A proline, set in a loop just ahead of a helix, marked the binding site on the target, a cysteine desulfurase from Actinomycetota (possibly one domain of it). The binder was a 118-residue nanobody, numbered here sequentially along its chain. All structures and binding outcomes were computed, not measured.

Target sequence: MIELDCRDLPCPRPIIELAKALPGVAVGDLLAVVARDPAARHDVPAWCRMRGQEYVGEERADDGAPRYVVRRLT

Starting nanobody: QVQLVESGGGLVQAGGSLRLSCAASGFISSIYFYAWFRRAPGKEREFVAAIELDEELVFYTDSVKGRFTISRDHAKNTVSLQMNSLRPEDTAVYYCATELRGSDHNYWGQGTRVTVSA

This is the structural model for those sequences.
Amino acid sequence: MIELDCRDLPCPRPIIELAKALPGVAVGDLLAVVARDPAARHDVPAWCRMRGQEYVGEERADDGAPRYVVRRLT
Amino acid sequence: QVQLVESGGGLVQAGGSLRLSCAASGFISSIYFYAWFRRAPGKEREFVAAIELDEELVFYTDSVKGRFTISRDHAKNTVSLQMNSLRPEDTAVYYCATELRGSDHNYWGQGTRVTVSA
């Protein structure tokens, strides 16, 4: 699974990087973004709804930072 | 190395519209994205909208989606935020921000005040 390290990047940077990375992920495969900015908790699912992708859920990285998992559908 | 100047703020009644502009000057060829943020009295700054310049992808926070439109005038090196169907909760100082490629430093304008009266 490709994982994007956006821990120190404020919004909108994590969503920009997620959008740019998704074409390199095969349809059906997972992509994760790690982001500390609290806005990402709302913004990642919102982005998935806008782009027709699956929001799988929120996890924690080893250091406790939020880790958002999406699945490419299209 | 980049200066940002916002304009277009003002007082408007609920349901009305305003168009904000952000003019960039200085070393603008390396700009990665433009973003609008806002800060309401007594609240933290929040993200509103962004346009990234490689593919011109646009992003919006949920509360403004369908009402606000971000756009870029390539010829004038400006970015605009068209704000329609304004609500009192949109009242804030609006800031334009940018980041240069390969940098972790954001540049900010001084802000433009938007007041939406009931």

The nanobody's F33, A35, F37, F47 and A50 surrounded that proline, P12. Its Y32 and F59 lay against the target's helices, while E52 and D54 formed salt bridges with target K20, D62 with target R49, and E99 with target R13. Each trial edited the incumbent, the best design so far.

In trial 1, L57Y and F59W in CDR2 were predicted to weaken binding. L57 had grazed target A19 and R51, while F59 had rested on the hydrophobic patch of I15, I16, A19 and W47. The variant could not be placed confidently, perhaps because a larger ring crowded this surface.

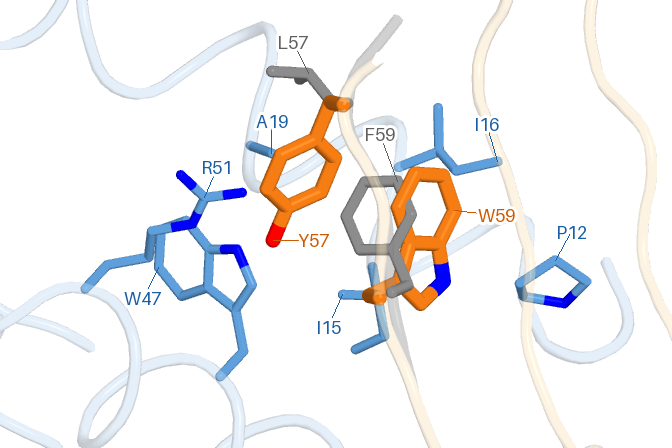
L57Y and F59W (old side chains gray, new ones orange) beside target P12, I15, I16, A19, W47 and R51 (blue). These views use one predicted model apiece and draw its polar contacts as dashes; the text goes by what most predictions agree on, which may be fewer bonds.

For Y32D with D54Q, trial 2, the model indicated impaired binding. Y32 in CDR1 had packed against target R13, I16 and K20 and hydrogen-bonded to E17 and K20. No reliable pose emerged, and losing either the ring or the charge of D54 could have been responsible.

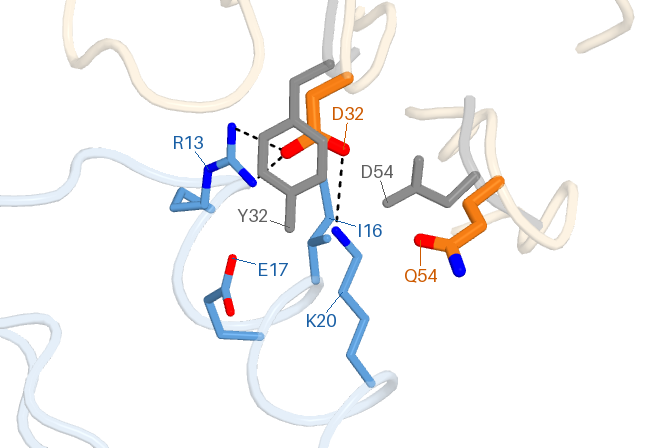
Y32D and D54Q with target R13, I16, E17 and K20.

With D54Y and N106Y in trial 3, the nanobody's predicted hold loosened. Tyrosines replaced a salt-bridge partner of target K20 and a CDR3 residue that had brushed target P10. The resulting complex was too uncertain to separate lost charge from added bulk.

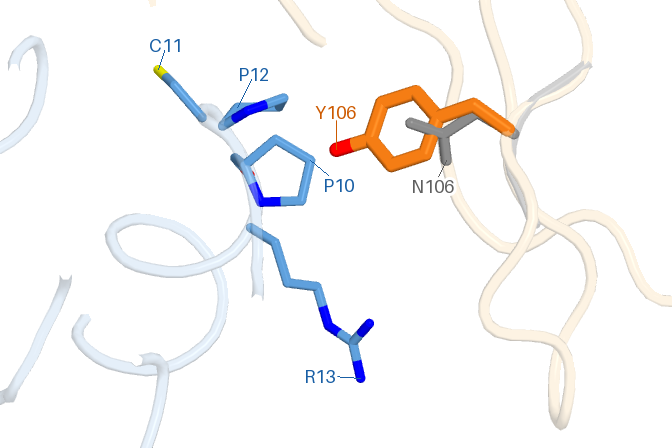
N106Y alongside target P10, C11, P12 and R13.

The Y32L and E52D variant of trial 4 was dropped as a poorer predicted binder, and its contacts were unresolved. Leucine lacks the hydroxyl for Y32's hydrogen bonds, and aspartate may have been too short to reach target I16 and K20 as E52 in CDR2 had.

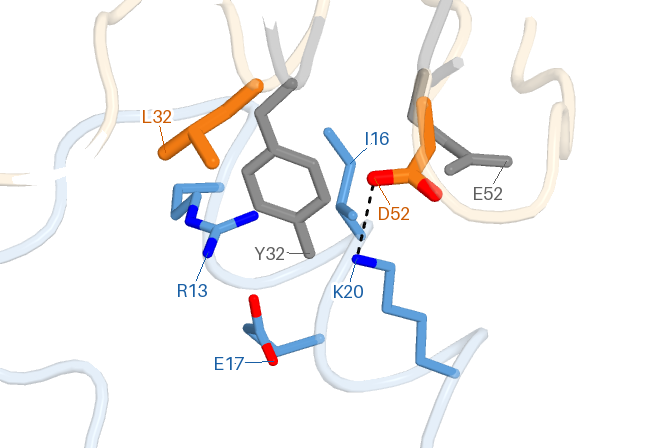
Y32L and E52D near target R13, I16, E17 and K20.

Trial 5 set Y32E and A50W against the incumbent, and computed binding was inferior. A50 in CDR2 had touched target P12, where tryptophan may not have fitted, and glutamate removed the ring of Y32. No dependable structure was available to test either explanation.

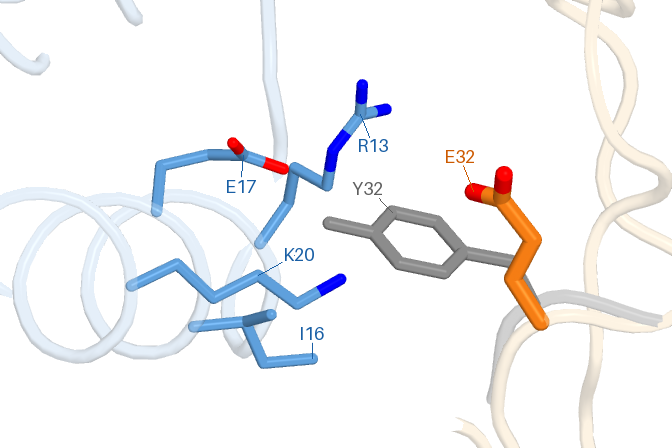
Y32E beside target R13, I16, E17 and K20.

Relative to the incumbent, D54T with F59Y in trial 6 was expected to bind worse. Threonine withdrew a charge from beside target K20, and tyrosine added a hydroxyl to a ring that had occupied a nonpolar patch. Both were plausible costs, although the new pose was uncertain.

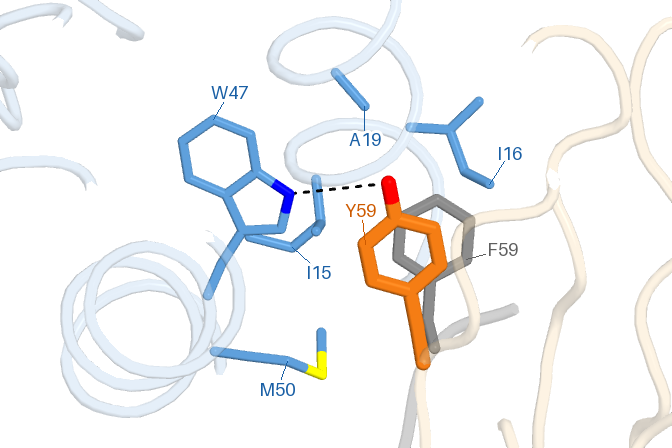
F59Y with target I15, I16, A19, W47 and M50.

On the prediction for trial 7, E52D with S103E would make binding weaker. The first edit shortened an acid paired with target K20, and the second added one in CDR3, where serine had only skimmed target R13. Without a trustworthy pose, this trial alone could not apportion the loss.

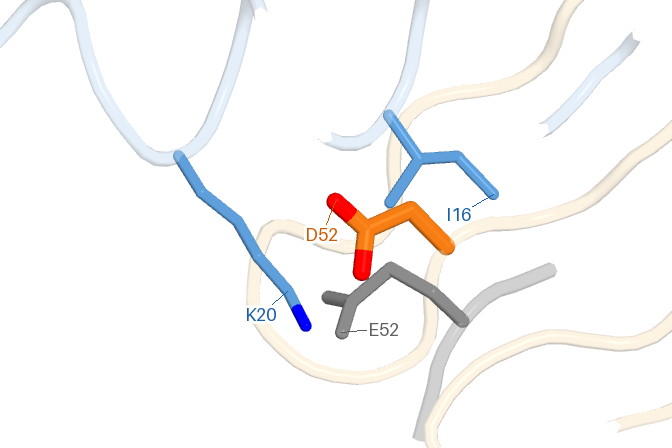
E52D near target I16 and K20.

Model output for L57Y with S103W, trial 8, showed impaired binding and no settled placement. The original residues had lain at the rim, L57 near target A19 and R51, and S103 near target R13. One or both sites may have lacked room for a ring.

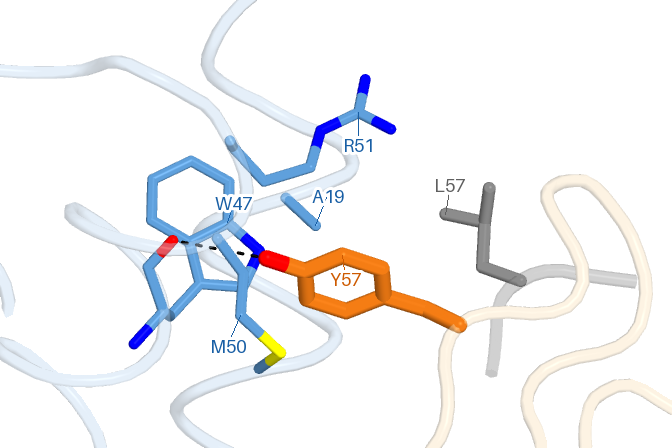
L57Y beside target A19, W47, M50 and R51.

With V58T alone in trial 9, the modelled grip slackened, leaving the starting design as the incumbent. V58 in CDR2 had made no stable target contact, and the variant's pose was uncertain, so contacts did not explain the result.

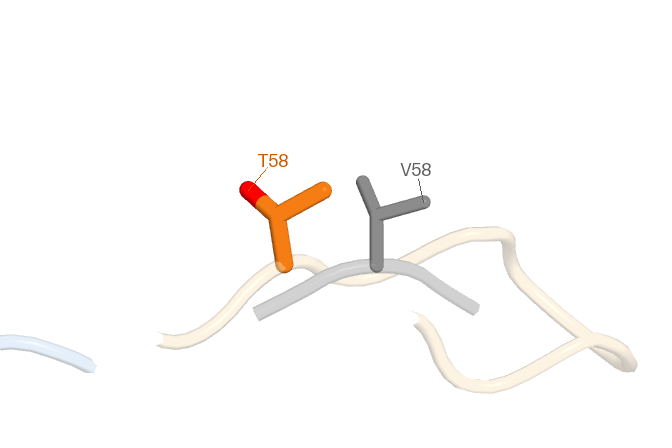
V58T, with no target residue close enough to be drawn.

The S103E variant of trial 10 was kept, with far better predicted binding. The glancing contact with target R13 became a backbone hydrogen bond, and binder N106 gained a hydrogen bond to the backbone of target C11. A negative charge near the arginine may also have helped. By inference, E52D had been the liability in trial 7.

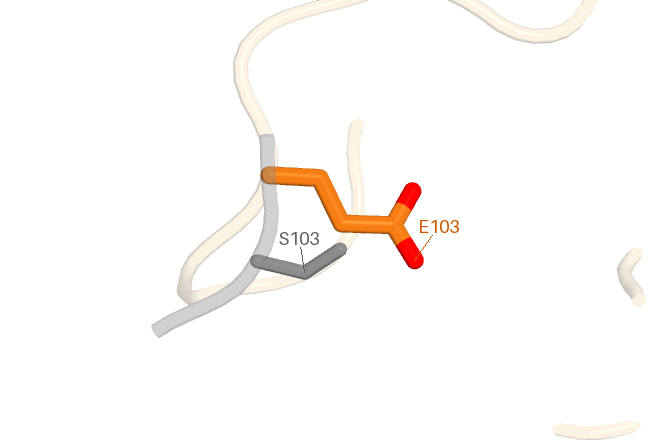
S103E, with no target residue within drawing range.

Trial 11 compared Y32F plus L57Y with the new incumbent, and predicted binding was far inferior, with no credible pose. Phenylalanine removed the hydroxyl from a residue hydrogen-bonded to target E17 and K20, while L57 had lightly touched A19 and K20. L57Y had now appeared in three losing pairs, so the hydroxyl could not take sole blame.

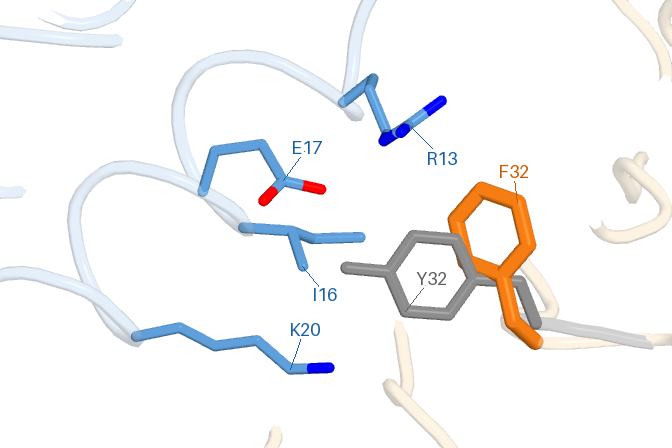
Y32F with target R13, I16, E17 and K20.

In trial 12, E56G with D104N was predicted to bind better than the incumbent, and both edits were carried forward. Position 56 in CDR2 made no lasting contact before or after. In CDR3, D104 had barely reached target D8, L9 and P10, whereas N104 packed against L9, possibly because the neutral amide avoided repulsion from D8. Binder F33 and E99 also gained packing with target R13. Neither edit was tested alone.

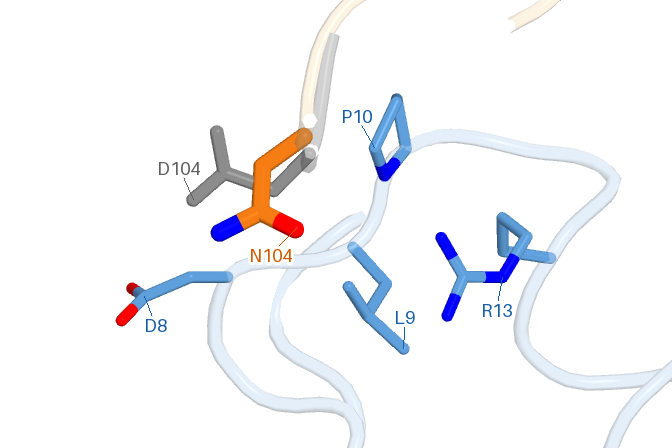
D104N beside target D8, L9, P10 and R13.

According to the prediction for trial 13, Y32W with D54Q would make binding far weaker. Both original residues had engaged target K20, by a hydrogen bond and a salt bridge respectively. The new contacts could not be assigned, but a bulkier ring and an uncharged amide may have disrupted that arrangement.

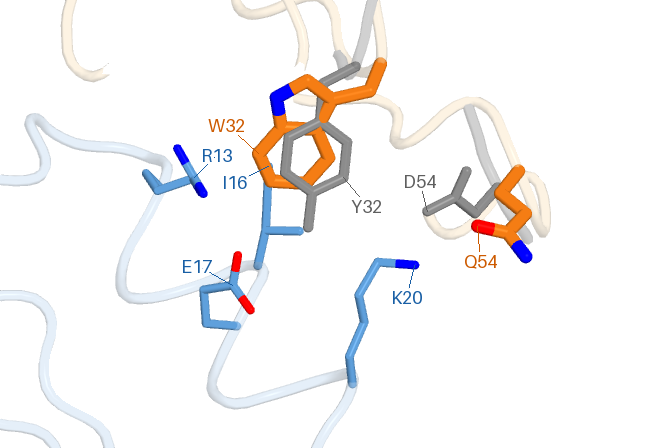
Y32W and D54Q near target R13, I16, E17 and K20.

For F33Y with E99G in trial 14, the model reported improved binding, and the variant became the incumbent. Y33 in CDR1 retained the packing against target P12, R13 and I16, and binder N106 gained packing on target P10. However, G99 in CDR3 gave up both packing and a salt bridge with R13, and binder E103 lost its backbone hydrogen bond to that arginine. These contacts did not readily explain the gain or single out either edit.

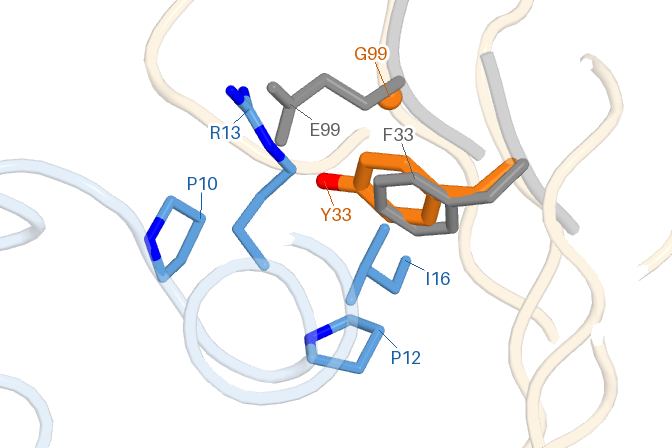
F33Y and E99G with target P10, P12, R13 and I16.

With L57D and N106F in trial 15, the computed hold loosened greatly, and no clear pose remained. N106 had packed on target P10 and hydrogen-bonded to the C11 backbone, a bond that a phenylalanine side chain cannot make. Aspartate also replaced a hydrophobic residue at the edge of target A19 and K20, so either edit may have contributed.

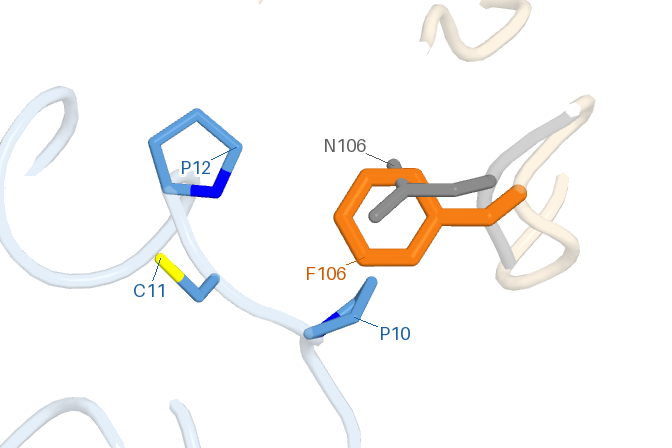
N106F alongside target P10, C11 and P12.

The S29D and Y33F variant of trial 16 was set aside for worse predicted binding. Position 29 in CDR1 had no steady contact in either form, and F33 touched the same target residues as Y33. Binder E103, H105 and N106 gained hydrogen bonds with target R13, but Y32 lost its bond to target K20 and N104 its packing on target L9. Those losses may have outweighed the gains.

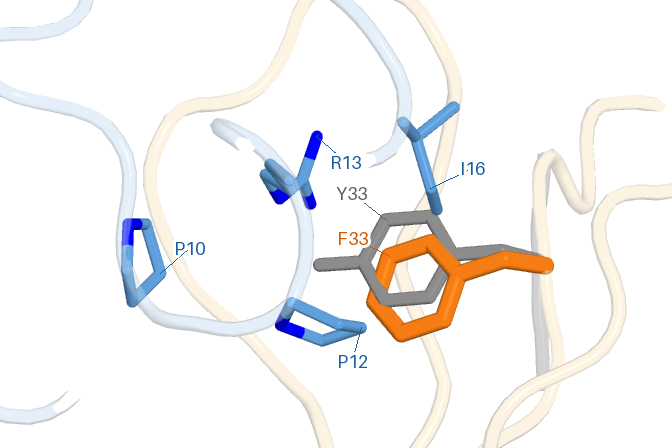
Y33F beside target P10, P12, R13 and I16.

The best design was therefore that of trial 14, which carried F33Y, E56G, E99G, S103E and D104N and was predicted to bind far better than the start, with a confidently modelled interface.

Final nanobody: QVQLVESGGGLVQAGGSLRLSCAASGFISSIYYYAWFRRAPGKEREFVAAIELDEGLVFYTDSVKGRFTISRDHAKNTVSLQMNSLRPEDTAVYYCATGLRGENHNYWGQGTRVTVSA

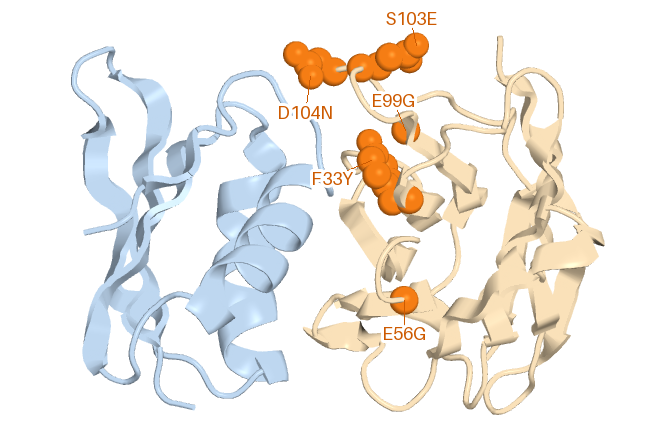
The final complex, with the target pale blue, the binder pale orange and side chains differing from the start as orange spheres.

Overall, the predictions favored a binder that enclosed target P12 with aromatic rings at 33, 37 and 47 and small side chains at 35 and 50, and that covered the target's I15, I16, A19 and W47 patch with phenylalanine at 59. Target K20 was best served by tyrosine at 32, glutamate at 52 and aspartate at 54. The framework extended the interface, with D62 paired to target R49 and both Y60 and K65 against target M50. In CDR3, the predictions favored glutamate at 103, the only gain isolated to one edit, and asparagines at 104 and 106 along the target's L9 to C11 loop. A salt bridge to target R13 was dispensable.

The predictions disfavored variants that replaced binder Y32, shortened E52, neutralized D54, changed L57 or V58, or put larger rings at 50, 59, 103 or 106. Apart from V58T, those edits came in pairs, so each is a caution rather than an established individual cost.